Researcher: The target is a DUF86 domain-containing protein from Methanocorpusculaceae, and the site spans several helices and their neighbouring loops. The binder is an 87-residue minibinder.

Target sequence: MSPRKDIQVYLLDILTQIEVIESELPAISREEFMKRALYQNAMIRSIEVIGEAAKNIPDTYKAEHPEIMWKQMAGTRDKLIHGYAAIDLVQIWNILQYDIPSLKIDIQKLMSG

Starting binder: MKTLSELLDELFDALADPGSDDDYIYDLGRQLVAASRELLGTIPDPEEARRRIAEVEKALADGDEDAFFRLIHENQHWINRQAAASR

The two are predicted to dock like this:
Amino acid sequence: MSPRKDIQVYLLDILTQIEVIESELPAISREEFMKRALYQNAMIRSIEVIGEAAKNIPDTYKAEHPEIMWKQMAGTRDKLIHGYAAIDLVQIWNILQYDIPSLKIDIQKLMSG
Amino acid sequence: MKTLSELLDELFDALADPGSDDDYIYDLGRQLVAASRELLGTIPDPEEARRRIAEVEKALADGDEDAFFRLIHENQHWINRQAAASR
């Protein structure tokens, strides 16, 4: 399978999960997120898919786009698979609120070029 | 001496780890501010950089943890883009 075809699939996977987060997150208060495992699990799953897609993108492609924090997407997924208790829910909330919008802009640029 | 990229990686890892020492996180934040100031002479919009740096500095000085953590998440992508552009 061609690495360049796979890259566009992985970028689409990332963007799709960002759009899922954006469609659901505005209805969830921080207080509800901290209390409700249902919301936590839904958002964490989206972050896991983003990180997995980032891990599958070739390092040569990532080196062409150093403006994107690829390592941190993959690193978040790696912490999540070591166990739910290994990650701070406040940090997950901050990723959803502040990191995801920036990532969307960057991924859209890559896909529109 | 830590590069801007190394500081961003360490800070992100420390923020994600609930066992991290807050004093360590704040020290990384101060180092990030200092490294970001070194970019001021090389970036296209130094006034936006000064504003972003000042916001982080104010949160550190006030001991405002919620603001500090929020500002780090908001600014790390912008900082990373500036570092990537300056090579």

How do they meet?

Modeller: Every structure and binding effect here is predicted, and none is measured. Binder helix 1 and the following loop lie against target M69, K71, Q72, K79 and I87. Binder helix 4 runs past target Q91, Y98, D99 and D106 to the loop carrying P66 and E67.

Researcher: Binder F69, in helix 4, only grazes target N94. With F69D, is binding tightened or loosened?

Modeller: Tightened, by the look of the prediction. The aspartate hydrogen-bonds to target N94, and binder D66 gains a salt bridge with target R30, though some packing elsewhere is lost. A small polar group probably suits the neighbouring amide better than an aromatic ring. This design becomes the baseline.

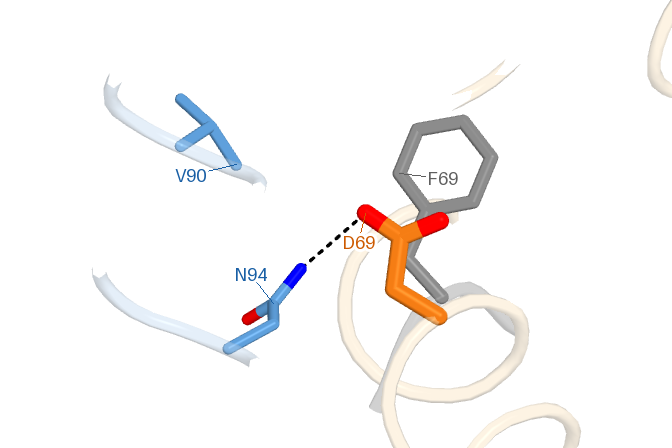
F69D beside target V90 and N94, with the old side chain gray, the new one orange and target residues blue. Each close-up shows one of several predicted models, with close polar atoms joined by dashes; only those that persist from model to model count as bonds in the text.

Researcher: Binder loop residue P18 rests against target A86, I87 and D88. In helix 4, binder H73 hydrogen-bonds to target Q91 and D99. Could P18F+H73Y weaken the interaction?

Modeller: Yes, it is predicted to weaken greatly, with no reliable bound arrangement. Tyrosine may be too long to bridge histidine's partners, or phenylalanine may crowd the loop.

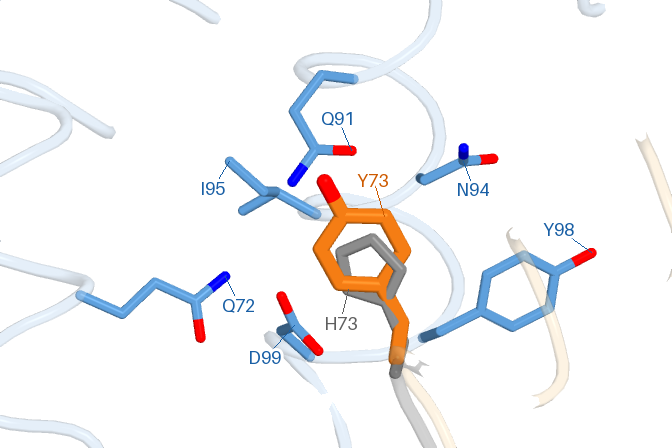
H73Y laid onto the earlier pose, among target Q91, N94, Y98 and D99.

Researcher: Binder E74, in helix 4, brushes target Y98. Tell me whether E74R affects binding.

Modeller: It seems to: predicted binding weakens. Arginine lies against target Y98, but binder A16 and P18 lose contacts with target I87 and D88, including a backbone hydrogen bond. The local gain may come at the cost of shifting the binder.

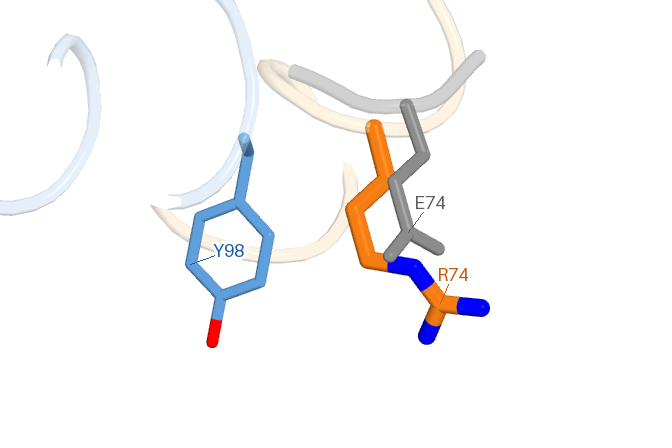
E74R next to target Y98.

Researcher: Binder D9, in helix 1, forms a salt bridge with target K71, and binder Q76, in helix 4, hydrogen-bonds to target Q72. Relative to the baseline, is D9S+Q76N tighter or looser?

Modeller: Far looser, as computed, and it cannot be placed with confidence. Serine removes a charge and asparagine shortens the reach, so both helices may lose a polar link.

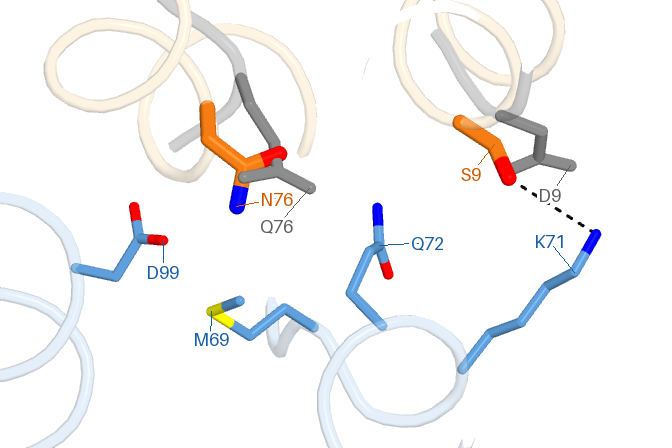
D9S and Q76N with target M69, K71, Q72 and D99.

Researcher: In binder helix 1, F12 skims target Q72 and Q91, and D13 skims target K79. Binder R81, in helix 4, hydrogen-bonds to target S102 and pairs with target D106. Does F12L+D13Q+R81N hold on as well as before?

Modeller: No, it is expected to hold on much less well, and no dependable complex emerges. Losing the arginine's salt bridge is a plausible cause, though the other replacements could contribute.

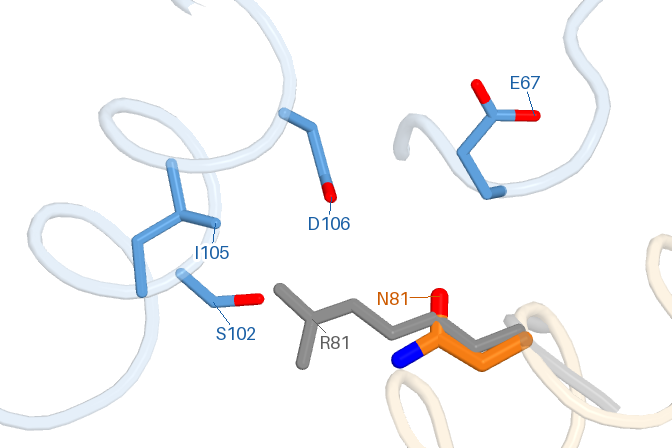
R81N overlaid on the earlier pose, near target S102, I105 and D106.

Researcher: Binder A84, late in helix 4, sits against target P66 and E67. Does A84V compromise recognition?

Modeller: Yes, modelled recognition suffers. Valine touches the same residues, while binder D69 loses its hydrogen bond to target N94. A branched side chain, less suited to helices than alanine, may nudge helix 4.

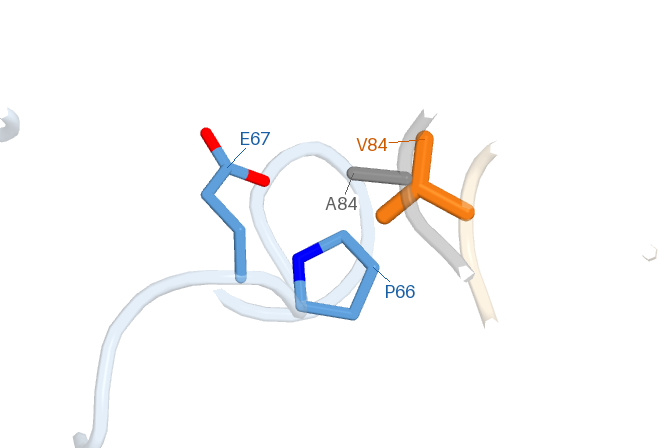
A84V beside target P66 and E67.

Researcher: Binder L15, in helix 1, lightly touches target D88 and Q91. In binder helix 4, N80 meets target E67, and R81 holds target S102 and D106. With L15H+N80K+R81N, is binding tightened or loosened?

Modeller: Greatly loosened, the prediction suggests, with no trustworthy placement. Asparagine again cannot supply the salt bridge, but its effect is inseparable from the other two.

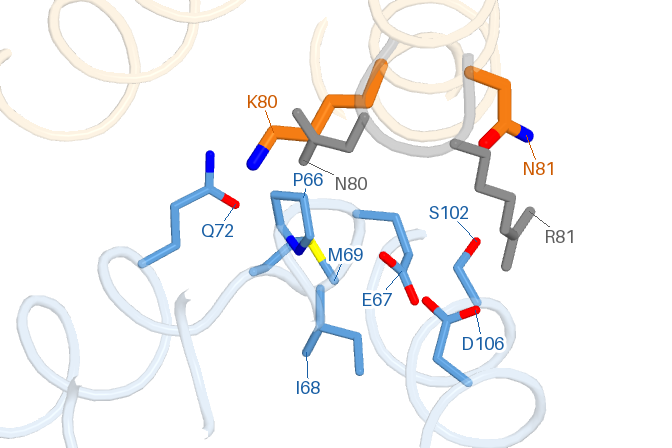
N80K and R81N with target E67, S102 and D106.

Researcher: Binder D69 hydrogen-bonds to target N94, and binder N80 leans on target E67. Could D69N+N80K weaken the interaction?

Modeller: Yes, it is predicted to. The new asparagine only grazes target N94, and lysine touches target E67 without forming a salt bridge. The lost hydrogen bond may matter, and the added positive charge apparently doesn't compensate.

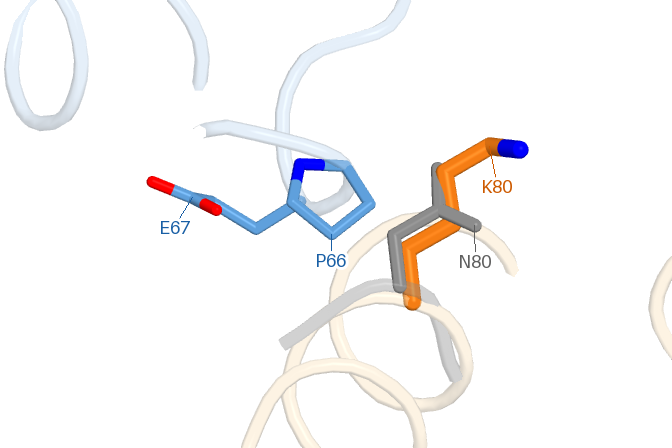
N80K near target P66 and E67.

Researcher: Binder H77, in helix 4, hydrogen-bonds to target D99, one turn from the pairing of binder R81 with target D106. Tell me whether H77K+R81E affects binding.

Modeller: It seems to: computed binding weakens sharply, leaving the geometry uncertain. Glutamate would probably repel target D106, and lysine may not reproduce the fit of histidine's ring.

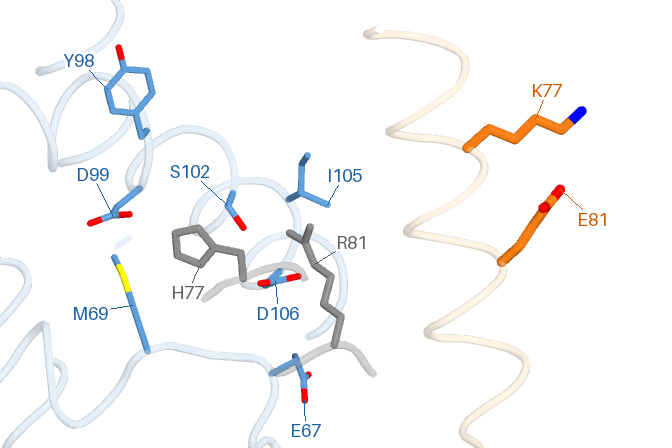
H77K and R81E laid onto the earlier pose, with target D99, S102 and D106.

Researcher: Binder P18 lies along target A86, I87 and D88, and the binder's terminal R87 touches target P66. Relative to the baseline, is P18V+R87Q tighter or looser?

Modeller: Tighter, as modelled. Both keep their packing, and valine adds a backbone-to-backbone hydrogen bond with target A86. Binder D9 and F12 also gain contacts with target Q72. Unlike proline, valine has a backbone NH to donate, which may explain the gain, although R87Q could share the credit. Both join F69D in the baseline.

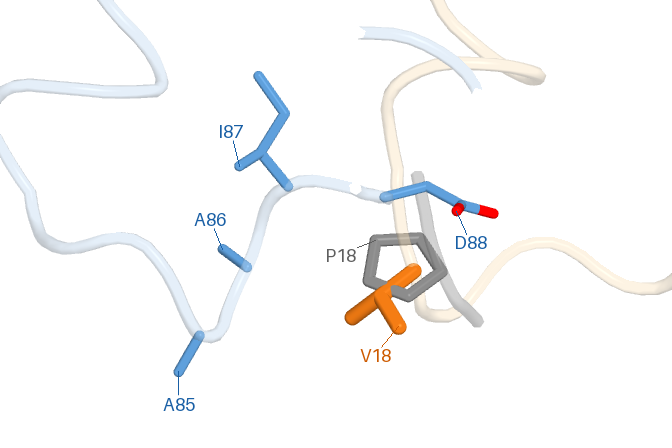
P18V alongside target A85, A86, I87 and D88.

Researcher: Binder D9 now bonds with target K71 and Q72, binder L15 brushes target D88 and Q91, and binder Q76 rests on target M69. Does D9E+L15G+Q76M hold on as well as before?

Modeller: No, it is predicted to hold on less well. Glutamate keeps the salt bridge but loses the hydrogen bond to target Q72. Methionine contacts target M69 and Q72, and glycine stays peripheral. The lost bond, or glycine's tendency to destabilize helices, could be responsible.

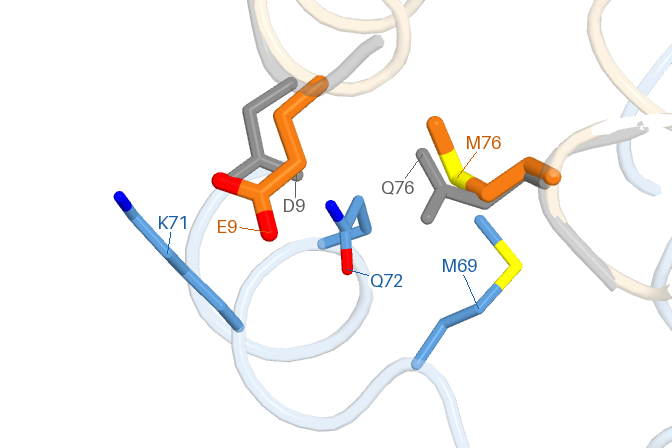
D9E and Q76M with target M69, K71 and Q72.

Researcher: Binder F12 nestles against target M69, Q72 and I95. Binder H73 links target Q91 and D99, and binder R81 links target S102 and D106. Does F12A+H73Y+R81K compromise recognition?

Modeller: Yes, severely in the prediction, which finds no convincing binding mode. Alanine likely leaves a gap, while tyrosine and lysine may misplace hydrogen bonds. Keeping a positive charge at binder position 81 is not enough in this combination.

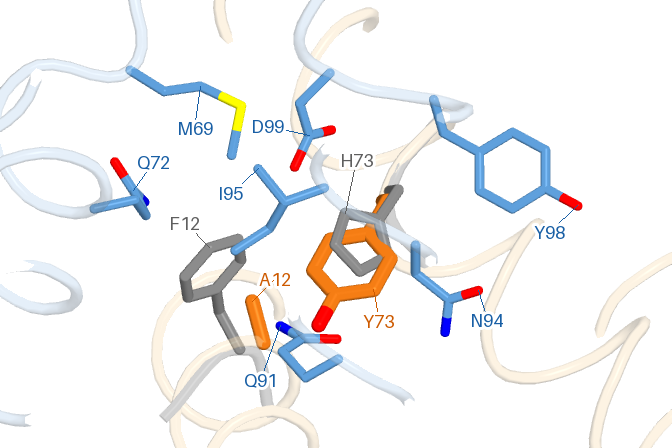
F12A and H73Y overlaid on the earlier pose, among target M69, Q91, I95 and D99.

Researcher: Binder A16, ending helix 1, touches target K79 and Q91 and shares a backbone hydrogen bond with target D88. Binder H77 and R81 engage target D99, S102 and D106 between them. With A16G+H77L+R81N, is binding tightened or loosened?

Modeller: Loosened a great deal, going by the prediction, and new contacts cannot be assigned reliably. Leucine and asparagine probably dismantle the polar network along helix 4, and glycine may fray helix 1.

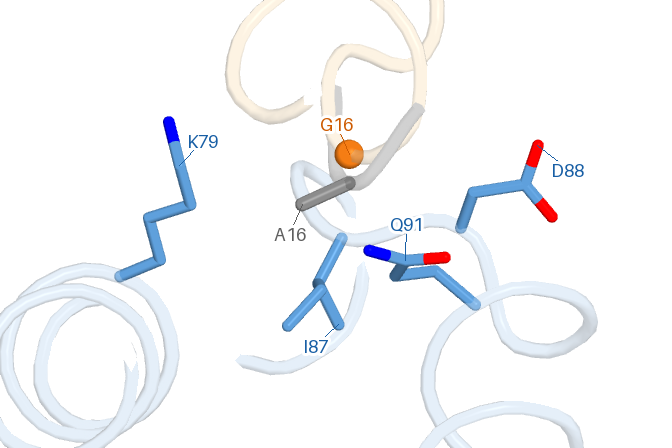
A16G laid onto the earlier pose, near target K79, I87, D88 and Q91.

Researcher: Binder A84 still sits against target P66 and E67. Could A84V weaken the interaction on the present baseline?

Modeller: Yes, weaker binding is again predicted. The contacts are unchanged and don't explain it. Valine's poorer fit in a helix would be consistent with both results.

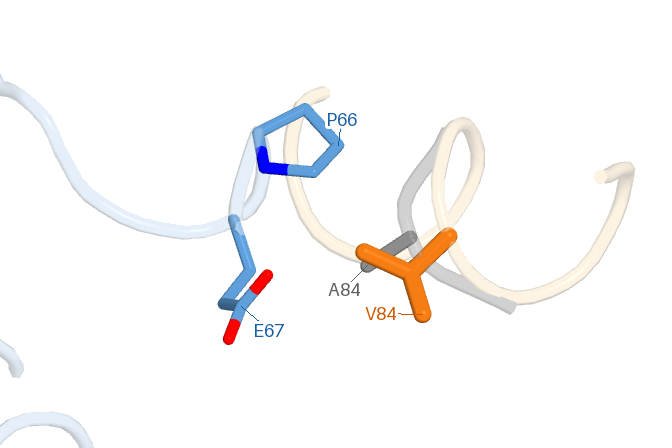
A84V with target P66 and E67.

Researcher: Binder A16 contacts target K79, D88 and Q91. In binder helix 4, D66 forms a salt bridge with target R30, and N80 touches target E67. Tell me whether A16L+D66L+N80R affects binding.

Modeller: It seems to: predicted binding improves. Binder L16 fits against target T76 and K79 and keeps its backbone bond, while arginine lies against target E67. Binder D13 gains a salt bridge with target K79, and the backbone of binder L8 bonds to target Q72. However, binder L66 hardly reaches target R30, and binder D9 loses its salt bridge. Fuller packing and the new bonds may outweigh those losses, though no single replacement can be credited. All three enter the baseline.

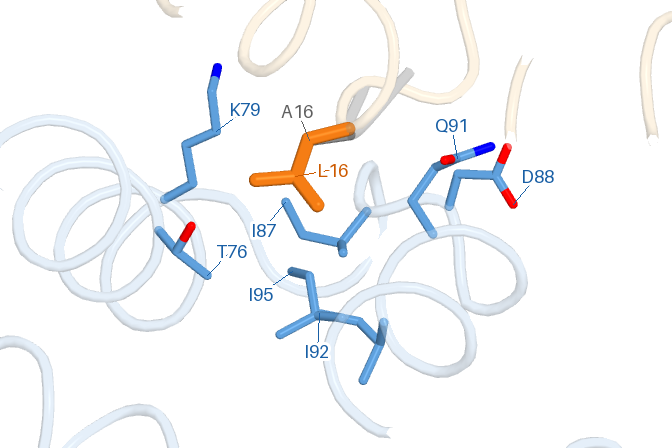
A16L among target T76, K79, I87, D88 and Q91.

Researcher: Binder R80 rests on target E67. Relative to the baseline, is R80K tighter or looser?

Modeller: Much looser, as computed. Lysine still touches target E67, but the backbone bond from binder L8 to target Q72 disappears. That hardly explains so large a drop. Since both side chains are positive, arginine's reach or flat guanidinium group may be what matters.

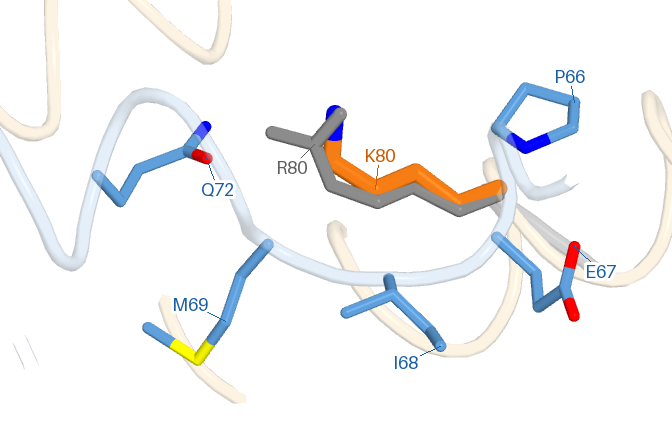
R80K with target P66, E67, I68, M69 and Q72.

Researcher: Which design comes out best overall?

Modeller: The one carrying A16L+P18V+D66L+F69D+N80R+R87Q. It is predicted to bind far better than the start, and its interface is modelled with confidence.

Final binder: MKTLSELLDELFDALLDVGSDDDYIYDLGRQLVAASRELLGTIPDPEEARRRIAEVEKALADGDELAFDRLIHENQHWIRRQAAASQ

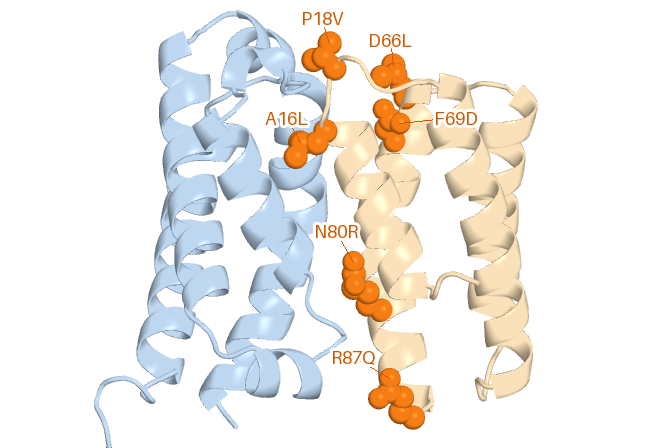
The final complex, with the target pale blue, the binder pale orange and side chains that differ from the start as orange spheres.

Researcher: What does this target want from a binder?

Modeller: Along binder helix 4, the predictions favor polar side chains of the right shape: H73 bridging target Q91 and D99, H77 bonding to target D99, and R81 pairing with target D106. Every design replacing any of these fares far worse, although each carries other replacements too. Single replacements give firmer support to arginine over lysine at binder position 80, and to aspartate over phenylalanine at 69, which ends up bonded to target Q91.

On binder helix 1 and its loop, they favor hydrophobic packing from F12, L16 and V18, with backbone hydrogen bonds to target A86 and D88. Acidic residues complete this face, with binder D9 bonding to target Q72, and binder D13 and D17 pairing with target K79.

They argue against arginine at binder position 74, lysine at 80 and valine at 84, and, more tentatively, against glycine in helix 1 or a negative charge facing target D106.